The starting design is an antibody Fv that sits against a largely helical surface of a bacterial HicA-family toxin, mostly through its heavy-chain loops. All structures and effects described here are predictions from a structural model, plausible but untested by experiment.

Target: MAQIDKLIRKAIENPKNVRFSELCKLCEYSGMVLRQGDGSHKVYTRKEPPAFSLSLQEKDGMAKAYQVRQLINKLIELELIR

Starting design: VH: QVQLQESGPGLVKPSETLSLTCTVSGGSVDEDWVQWGWIRQPPGKGLEWIGSIDVDRITYYNPSLKSRVTISVDTSKNQFSLKMNSMTAADTAVYYCARQKTIIIRGGLIMLLYYFDYWGQGTLVTVSS VL: QSALTQPPSVSGAPGQRVAISCTGSSANIGPRNYVHWYQQLPRTAPKLLIYGSSYRPSGVPDRFSGSQSGTSASLVITGLQPEDEADYFCQSYDSSTKSSVFGTGTKVTVL

This is the structural model for those sequences.
């Protein structure tokens, strides 16, 4: 879908300019589910093998760049996005 | 254009620690989707990857060398460094620093490539008693 | 140890075609494990020649081409020239060990 592809491209091209809500959408579109957390601190989990979790933290409405990189690296490493 | 320059001693005594520094110009050690790597080449032999470090300071090491290698970054000097403990004659080699591109987008595809696009000139390190 | 395997040497006359093989395993060469090629002229640093198995960086002549099939890759030089006499190394990335792996190297001799 073009929407998810656009978001992935944005996250790769400029990890520092990704909103927290956009990072959460990336997790959801990638088949991860919110396991726990409040508005500024959320834990997303992929239930299907290979399983993994990411703990995400908001800063001033923005995702932390290193967490954007963590998600992107993990998704590509595990062949979950193309 | 990104340029890399190795510096450090050319002679190291057996059992001592090698310390090399790579100065980056025309780019930043904090660039996204790159790693900064060290590769060595013993005289007349092939290339061996030692290790790399990314913008988040996560290090990746050749398993055969991991126990004695440390790679670090000094952002204020735009440099990255190699320390290798317990040097022996088998460690005599030309040591290169290099930039490694990790991810690109090409034709709508996300590609994990991990290729070394810029290299330093290399510095010979001799381990001799 | 887990080096990619290359022939130690290949040779050709000026104008001829030479090919260099690079053989790995399913852990380090495959559909998402691309192969890169470097040229090392005598007493110089390696220089990127091919990346992503088949792409040429700006400034690399089109007589250099790369391909990949199965767990192997190939670098082809057509129209061989005297300045192509160098060592050539392939390289890939093993995602399971997070390690860069170089080939054993091939010396190209121009006759």

Numbering is sequential along each chain, not an antibody scheme. Binder residues are marked heavy or light, and all others belong to the target.

Heavy W33 lies against I12, P15, R69 and I72 and hydrogen-bonds to the I12 backbone. Aliphatic residues of the third heavy loop cover I12 and I76. Around this nonpolar core, heavy D32 and heavy D56 form salt bridges with R69, and light K98 pairs with E77.

## Round 1

Heavy I105->Y replaces an isoleucine resting on R9 and I12. The swap is expected to hurt, so the starting design remains the parent. The tyrosine only grazes R9 and loses I12, suggesting that its ring fits this spot poorly.

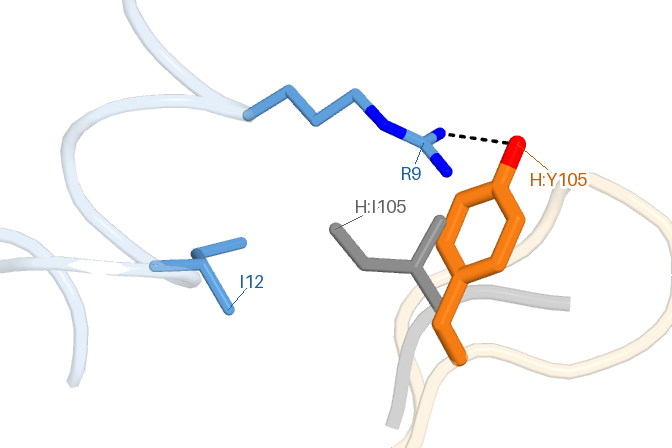
Heavy I105->Y near R9 and I12, with the old side chain gray, the new one orange and target residues blue. Here and below, any dashes link polar atoms that lie close in one sampled model; the text counts only contacts that most of the models share.

## Round 2

Heavy D32->G and heavy D56->N remove both acids paired with R69. With them come heavy L109->W, at a residue brushing R82, and light R32->G, at one touching E79. The set is strongly disfavored by the calculation, and no reliable pose emerges. Losing the salt bridges is a plausible cause, though no swap is isolated.

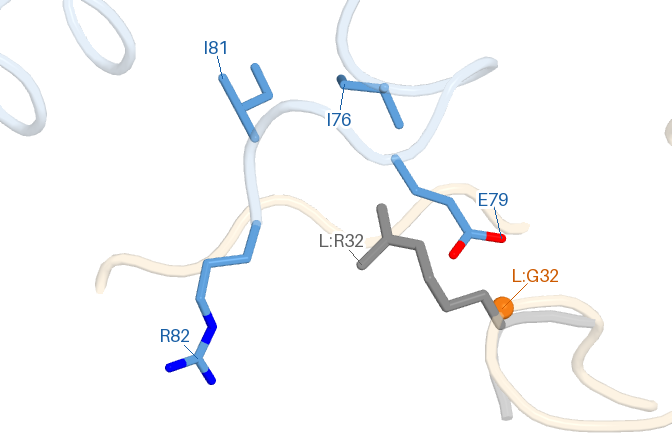
Light R32->G, overlaid on the parent's pose, with I76, E79, I81 and R82.

## Round 3

Light K98->L removes the charge that pairs with E77. This alone is predicted to diminish binding sharply. The model can no longer place the antibody with confidence, which suggests that the salt bridge helps anchor the light chain.

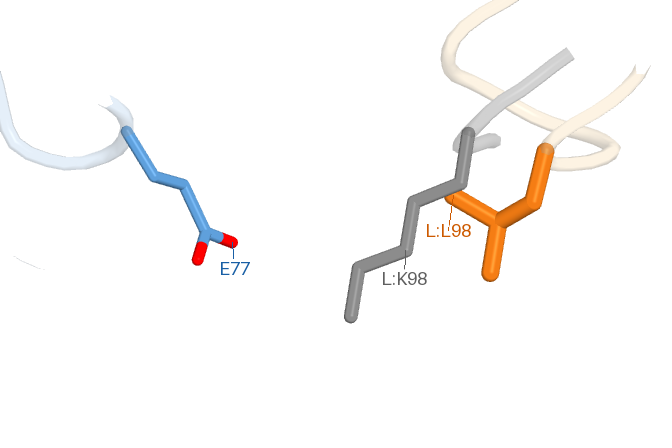
Light K98->L beside E77.

## Round 4

Heavy D32->G deletes a side chain contacting P15 and R69. Heavy I110->L alters a residue that touches I12 and shares a backbone hydrogen bond with R82. The calculation disfavors the pair and leaves the pose uncertain. The lost charge, a looser loop or the changed branching could each contribute.

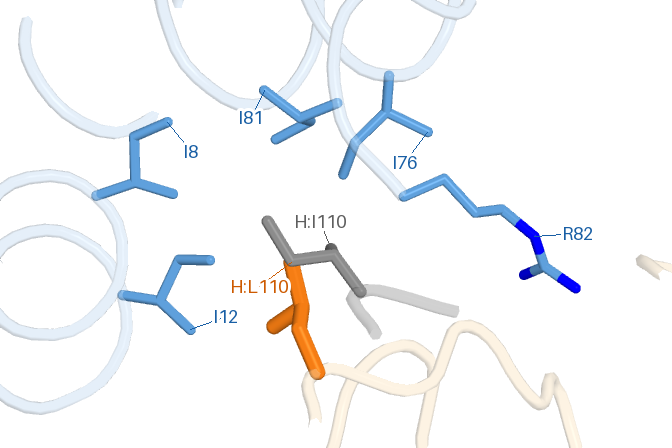
Heavy I110->L with I8, I12, I76, I81 and R82.

## Round 5

Light K98->E reverses the charge of the lysine bridged to E77. It is expected to hurt badly. No dependable pose results. Repulsion between acids may contribute, but since leucine also fares poorly, the shared cause is probably loss of the positive partner.

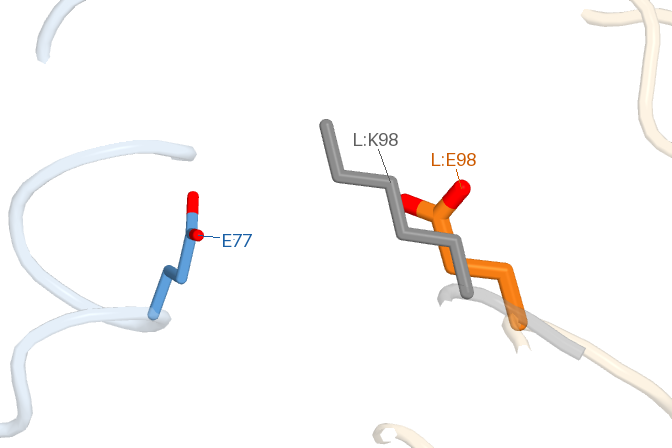
Light K98->E beside E77.

## Round 6

Heavy Q35->D and heavy K101->H change residues without lasting target contacts. Heavy I105->E puts an acid where isoleucine meets R9 and I12, and heavy L112->R replaces a leucine lying on I76. Together they are predicted to diminish binding greatly. The pose is unresolved and blame cannot be assigned, though an acid beside nonpolar I12 may be costly.

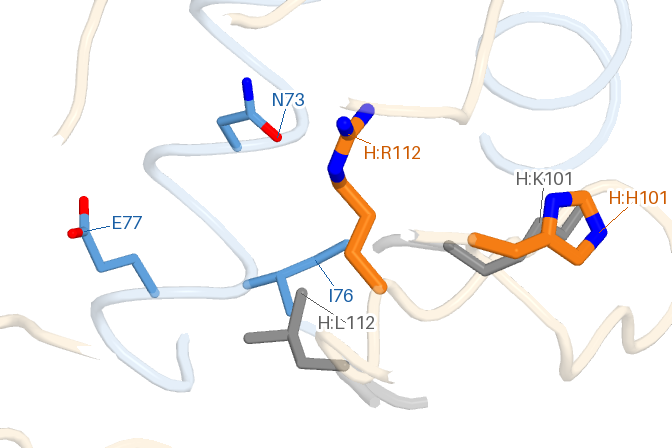
Heavy L112->R and heavy K101->H, overlaid on the parent's pose, with N73, I76 and E77.

## Round 7

Heavy L112->I moves the branch point of a side chain touching I76. The calculation favors the swap, and this variant becomes the parent. Isoleucine keeps the I76 contact, while heavy I103 now also reaches I12. The benefit may come from the loop settling more closely over the nonpolar patch.

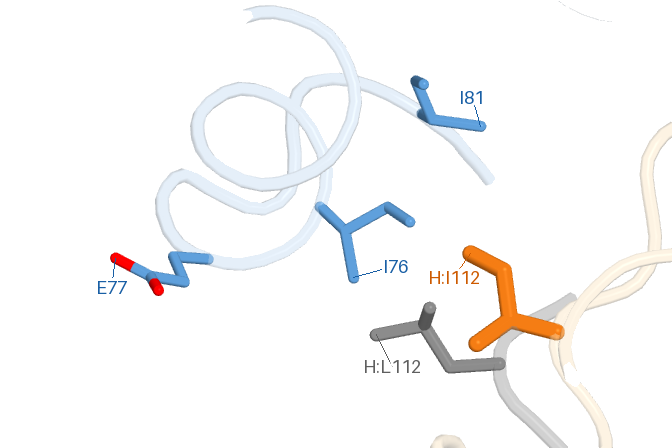
Heavy L112->I with I76, E77 and I81.

## Round 8

Heavy V55->I enlarges a residue against R69, and heavy I103->L reshapes one spanning I12 and I76. The pair is predicted to boost binding, and both swaps are carried forward. Heavy I55 stays on R69, while heavy L103 keeps I12 but gives up I76. These contacts do not explain the gain or show which swap supplies it.

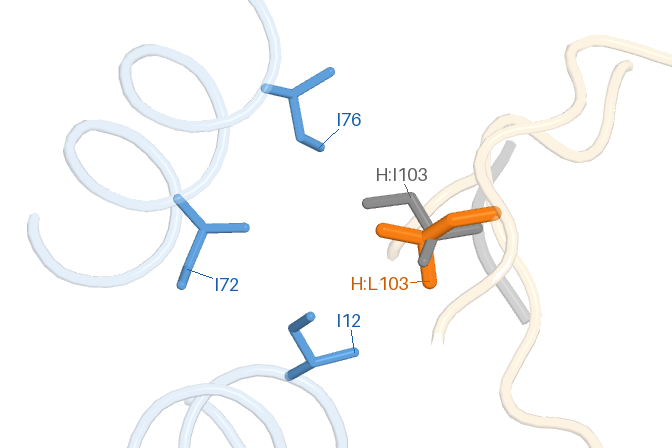
Heavy I103->L with I12, I72 and I76.

## Round 9

Heavy D32->Y replaces the acid at P15 and R69. Heavy I105->V shortens a residue now touching I12 and E13, and heavy I112->V shortens one on I76. Light R32->S removes an arginine that, in this parent, bridges to E79, bonds to the I81 backbone and lies near like-charged R82. The combination is expected to hurt considerably.

The tyrosine retains both neighbors without the salt bridge, heavy V105 loses I12, and the serine only skims E79 and R82. Heavy V112 adds I81 and R82, including a backbone hydrogen bond to the latter, and heavy I110 gains I8. The losses apparently outweigh these additions.

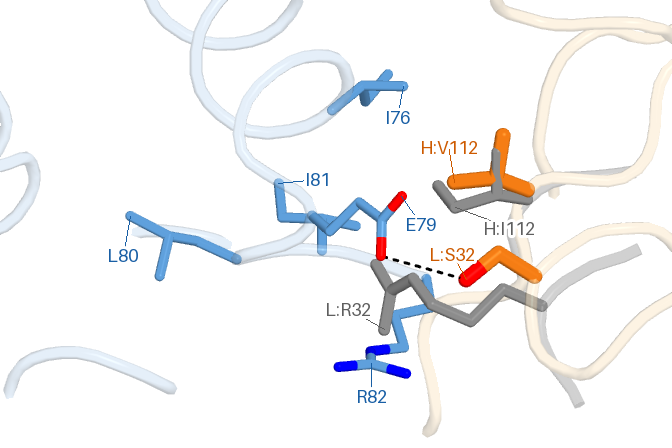
Light R32->S and heavy I112->V with I76, E79, L80, I81 and R82.

## Round 10

Heavy D32->E lengthens the acid that touches P15 and pairs with R69. Predicted binding is essentially unchanged, and the parent is kept. Glutamate preserves both contacts, suggesting that charge matters more than length here. Light R32 also ceases to lie close to R82, with no evident benefit.

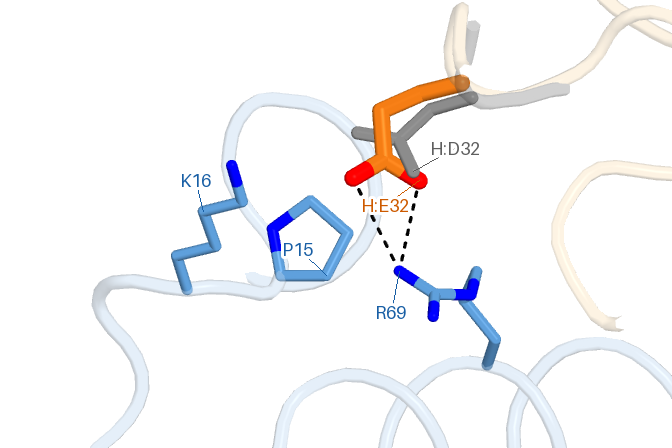
Heavy D32->E with P15, K16 and R69.

## Round 11

Heavy D56->W replaces an acid that contacts Y66 and bridges to R69, while light K98->H replaces the partner of E77. The calculation heavily disfavors this variant and finds no convincing placement. Tryptophan is uncharged and histidine is mostly neutral, so both salt bridges are probably lost.

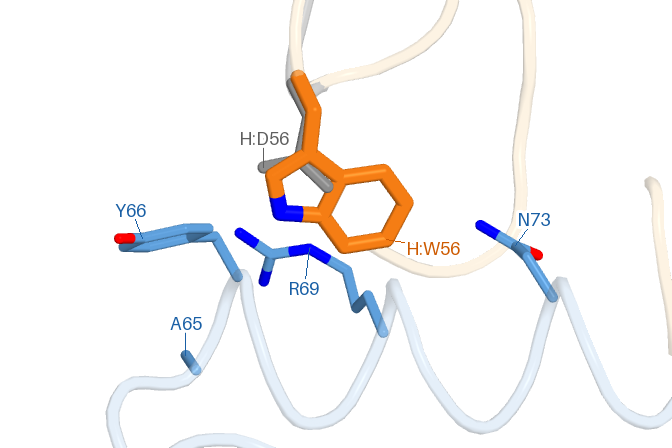
Heavy D56->W, overlaid on the parent's pose, with A65, Y66, R69 and N73.

## Round 12

Heavy D32->Q neutralizes a partner of R69, and heavy W33->I removes the ring lying among I12, P15, R69 and I72. These swaps are predicted to diminish binding substantially. The binding geometry is uncertain, but isoleucine is unlikely to cover the same area as tryptophan, and glutamine cannot form a salt bridge.

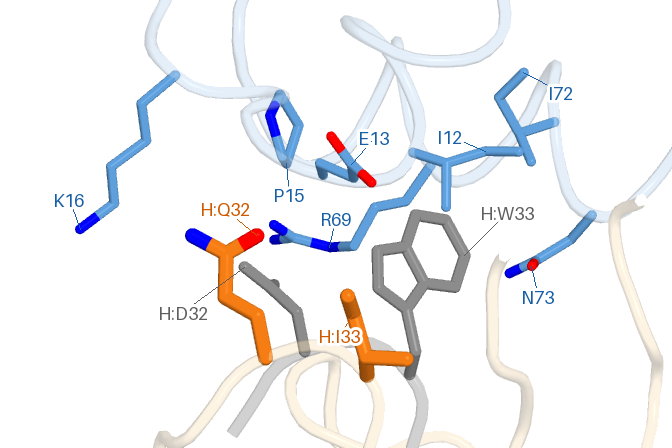
Heavy W33->I and heavy D32->Q with I12, E13, P15, K16, R69, I72 and N73.

## Round 13

Heavy D32->S and light K98->Y remove charges paired with R69 and E77, respectively. Heavy W33->F shrinks the ring beside I12, and heavy G108->Q adds a side chain where the backbone bonds to R9. The set is expected to hurt severely. With no trustworthy pose and several interactions at stake, the result cannot show whether phenylalanine alone would be tolerated.

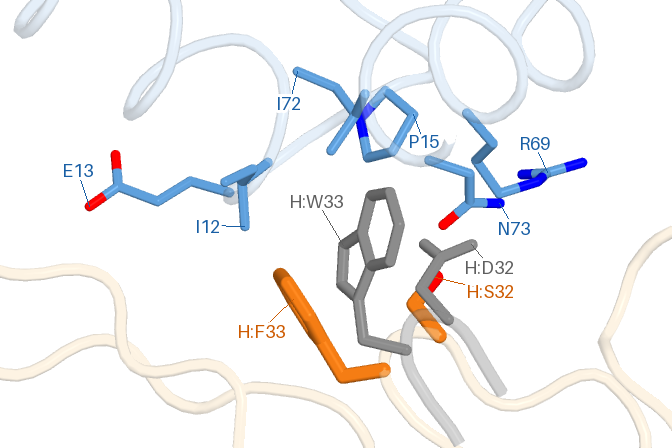
Heavy W33->F and heavy D32->S, overlaid on the parent's pose, with I12, E13, P15, R69, I72 and N73.

## Round 14

Heavy D32->W and light R32->Q take away charged partners of R69 and E79. Heavy L103->Y enlarges a residue on I12, and heavy I110->D puts an acid where isoleucine now touches R9, I12 and I81. The variant is strongly disfavored by the calculation. It has no settled pose, plausibly because it both loses salt bridges and disturbs the nonpolar core.

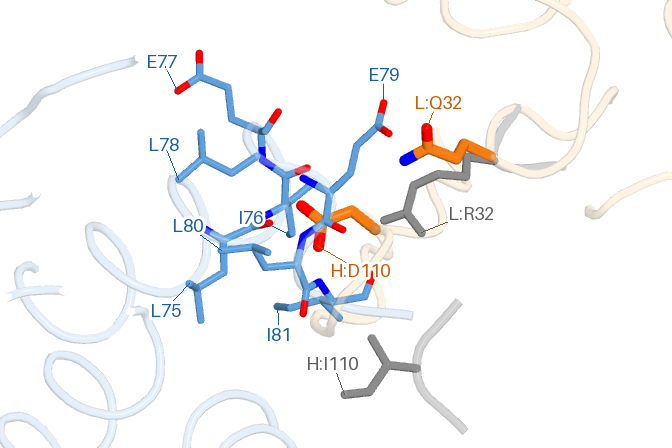
Heavy I110->D and light R32->Q, overlaid on the parent's pose, with target residues L75 through I81.

## Round 15

Heavy L103->I restores the original residue at a site touching I12, and heavy I105->E replaces an isoleucine against I12 and E13. The pair is predicted to diminish binding markedly. Heavy I103 shifts to I76, and heavy I110 loses I81. The glutamate bridges to R9 but leaves I12 and sits near acidic E13. Repulsion and reduced coverage of I12 likely outweigh the new salt bridge.

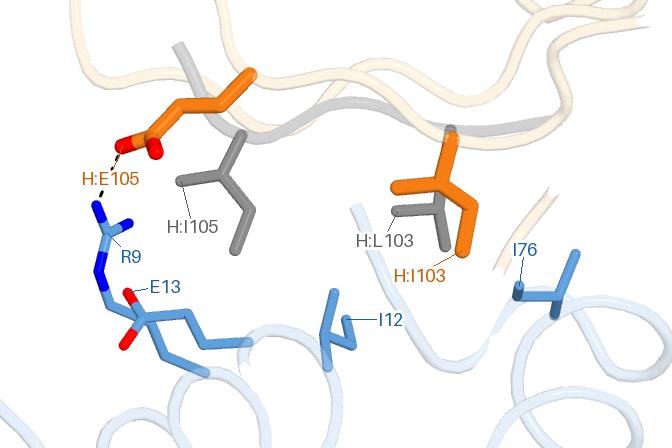
Heavy I105->E and heavy L103->I with R9, I12, E13 and I76.

## Round 16

Heavy L103->E exchanges the leucine on I12 for an acid. This single swap is expected to hurt a great deal. The model yields no clear pose, consistent with the cost of burying a charge against a nonpolar surface.

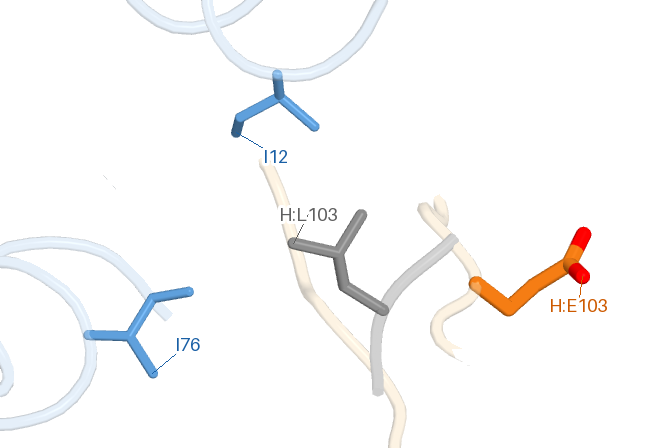
Heavy L103->E with I12 and I76.

## Round 17

Heavy I110->M substitutes an unbranched chain for the isoleucine contacting R9, I12 and I81. The calculation disfavors it. Methionine keeps I12 and I81 and trades R9 for R82, while light R32 loses its hydrogen bond to the I81 backbone. The more flexible side chain may hold this edge less firmly.

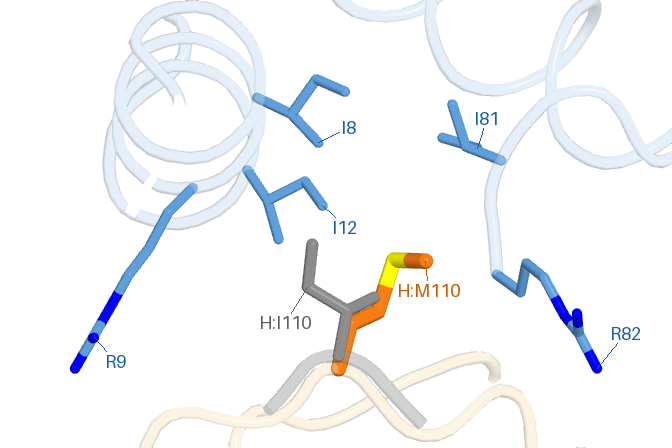
Heavy I110->M with I8, R9, I12, I81 and R82.

## Round 18

Heavy Q35->N and heavy L109->R change residues with no persistent target contact. Heavy I105->L reshapes the residue on I12 and E13, and heavy I112->R replaces one on I76. Together they are predicted to boost binding, and all four are kept.

Heavy N35 and heavy R109 still make no lasting contact, and heavy L105 retains both neighbors. Heavy R112 stays against I76 and adds a hydrogen bond to N73, as suits a long chain with a polar tip. Heavy L103 gains I76, and heavy I110 gains I76 and R82. Heavy G108 loses its bond to R9, and light R32 loses both its bond to I81 and its proximity to R82.

Fuller coverage of I76 and the N73 bond may explain the gain, but no swap is isolated. Heavy R112 also appears in the disfavored round 6, so it does not guarantee improvement.

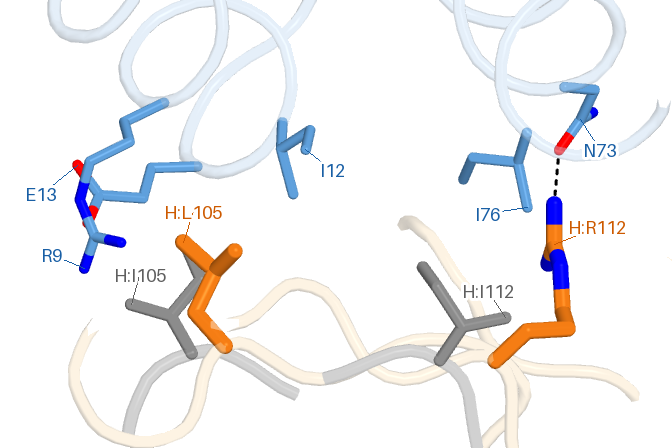
Heavy I105->L and heavy I112->R with R9, I12, E13, N73 and I76.

## The resulting design

The best design overall comes from round 18: VH: QVQLQESGPGLVKPSETLSLTCTVSGGSVDEDWVNWGWIRQPPGKGLEWIGSIDIDRITYYNPSLKSRVTISVDTSKNQFSLKMNSMTAADTAVYYCARQKTLILRGGRIMRLYYFDYWGQGTLVTVSS VL: QSALTQPPSVSGAPGQRVAISCTGSSANIGPRNYVHWYQQLPRTAPKLLIYGSSYRPSGVPDRFSGSQSGTSASLVITGLQPEDEADYFCQSYDSSTKSSVFGTGTKVTVL

It carries heavy-chain swaps Q35->N, V55->I, I103->L, I105->L, L109->R and L112->R, with the light chain unchanged. The calculation favors it far above the start and models its interface with confidence.

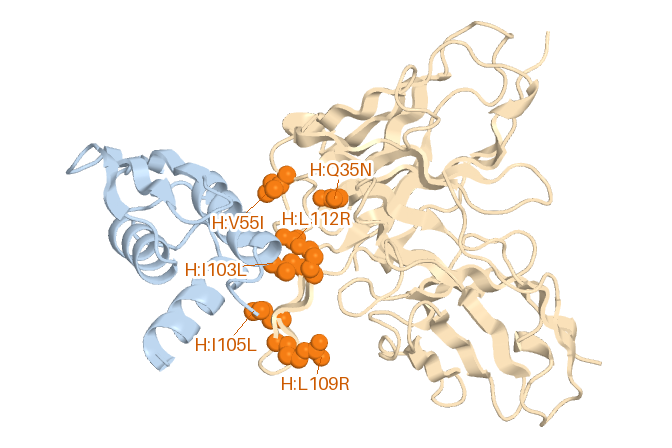
The whole final complex, with the target pale blue, the binder pale orange and side chains that differ from the start as orange spheres.

## What the target wants

The predictions favor nonpolar coverage of I12 and I76, bordered by matched charges. The core uses the broad ring of heavy W33 and branched aliphatic side chains at heavy L103, heavy L105 and heavy I110. Heavy position 112 needs to cover I76, and arginine there can also reach N73.

Around the core, the favored arrangement places acids at heavy positions 32 and 56 to pair with R69, with heavy I55 alongside. Heavy D32 also pairs with K16 in the final design, and glutamate serves about equally well at that position where tested. Light K98 keeps the positive charge that meets E77 in the starting pose, although that bridge is not among the final contacts. Light R32 bridges to E79 and bonds to the I76 backbone.

The clearest things to avoid, each disfavored on its own, are leucine or glutamate at light 98, glutamate at heavy 103, tyrosine at heavy 105 and methionine at heavy 110. Combined swaps also argue against shrinking heavy W33, removing the acids around R69, or placing acids at heavy 105 or heavy 110.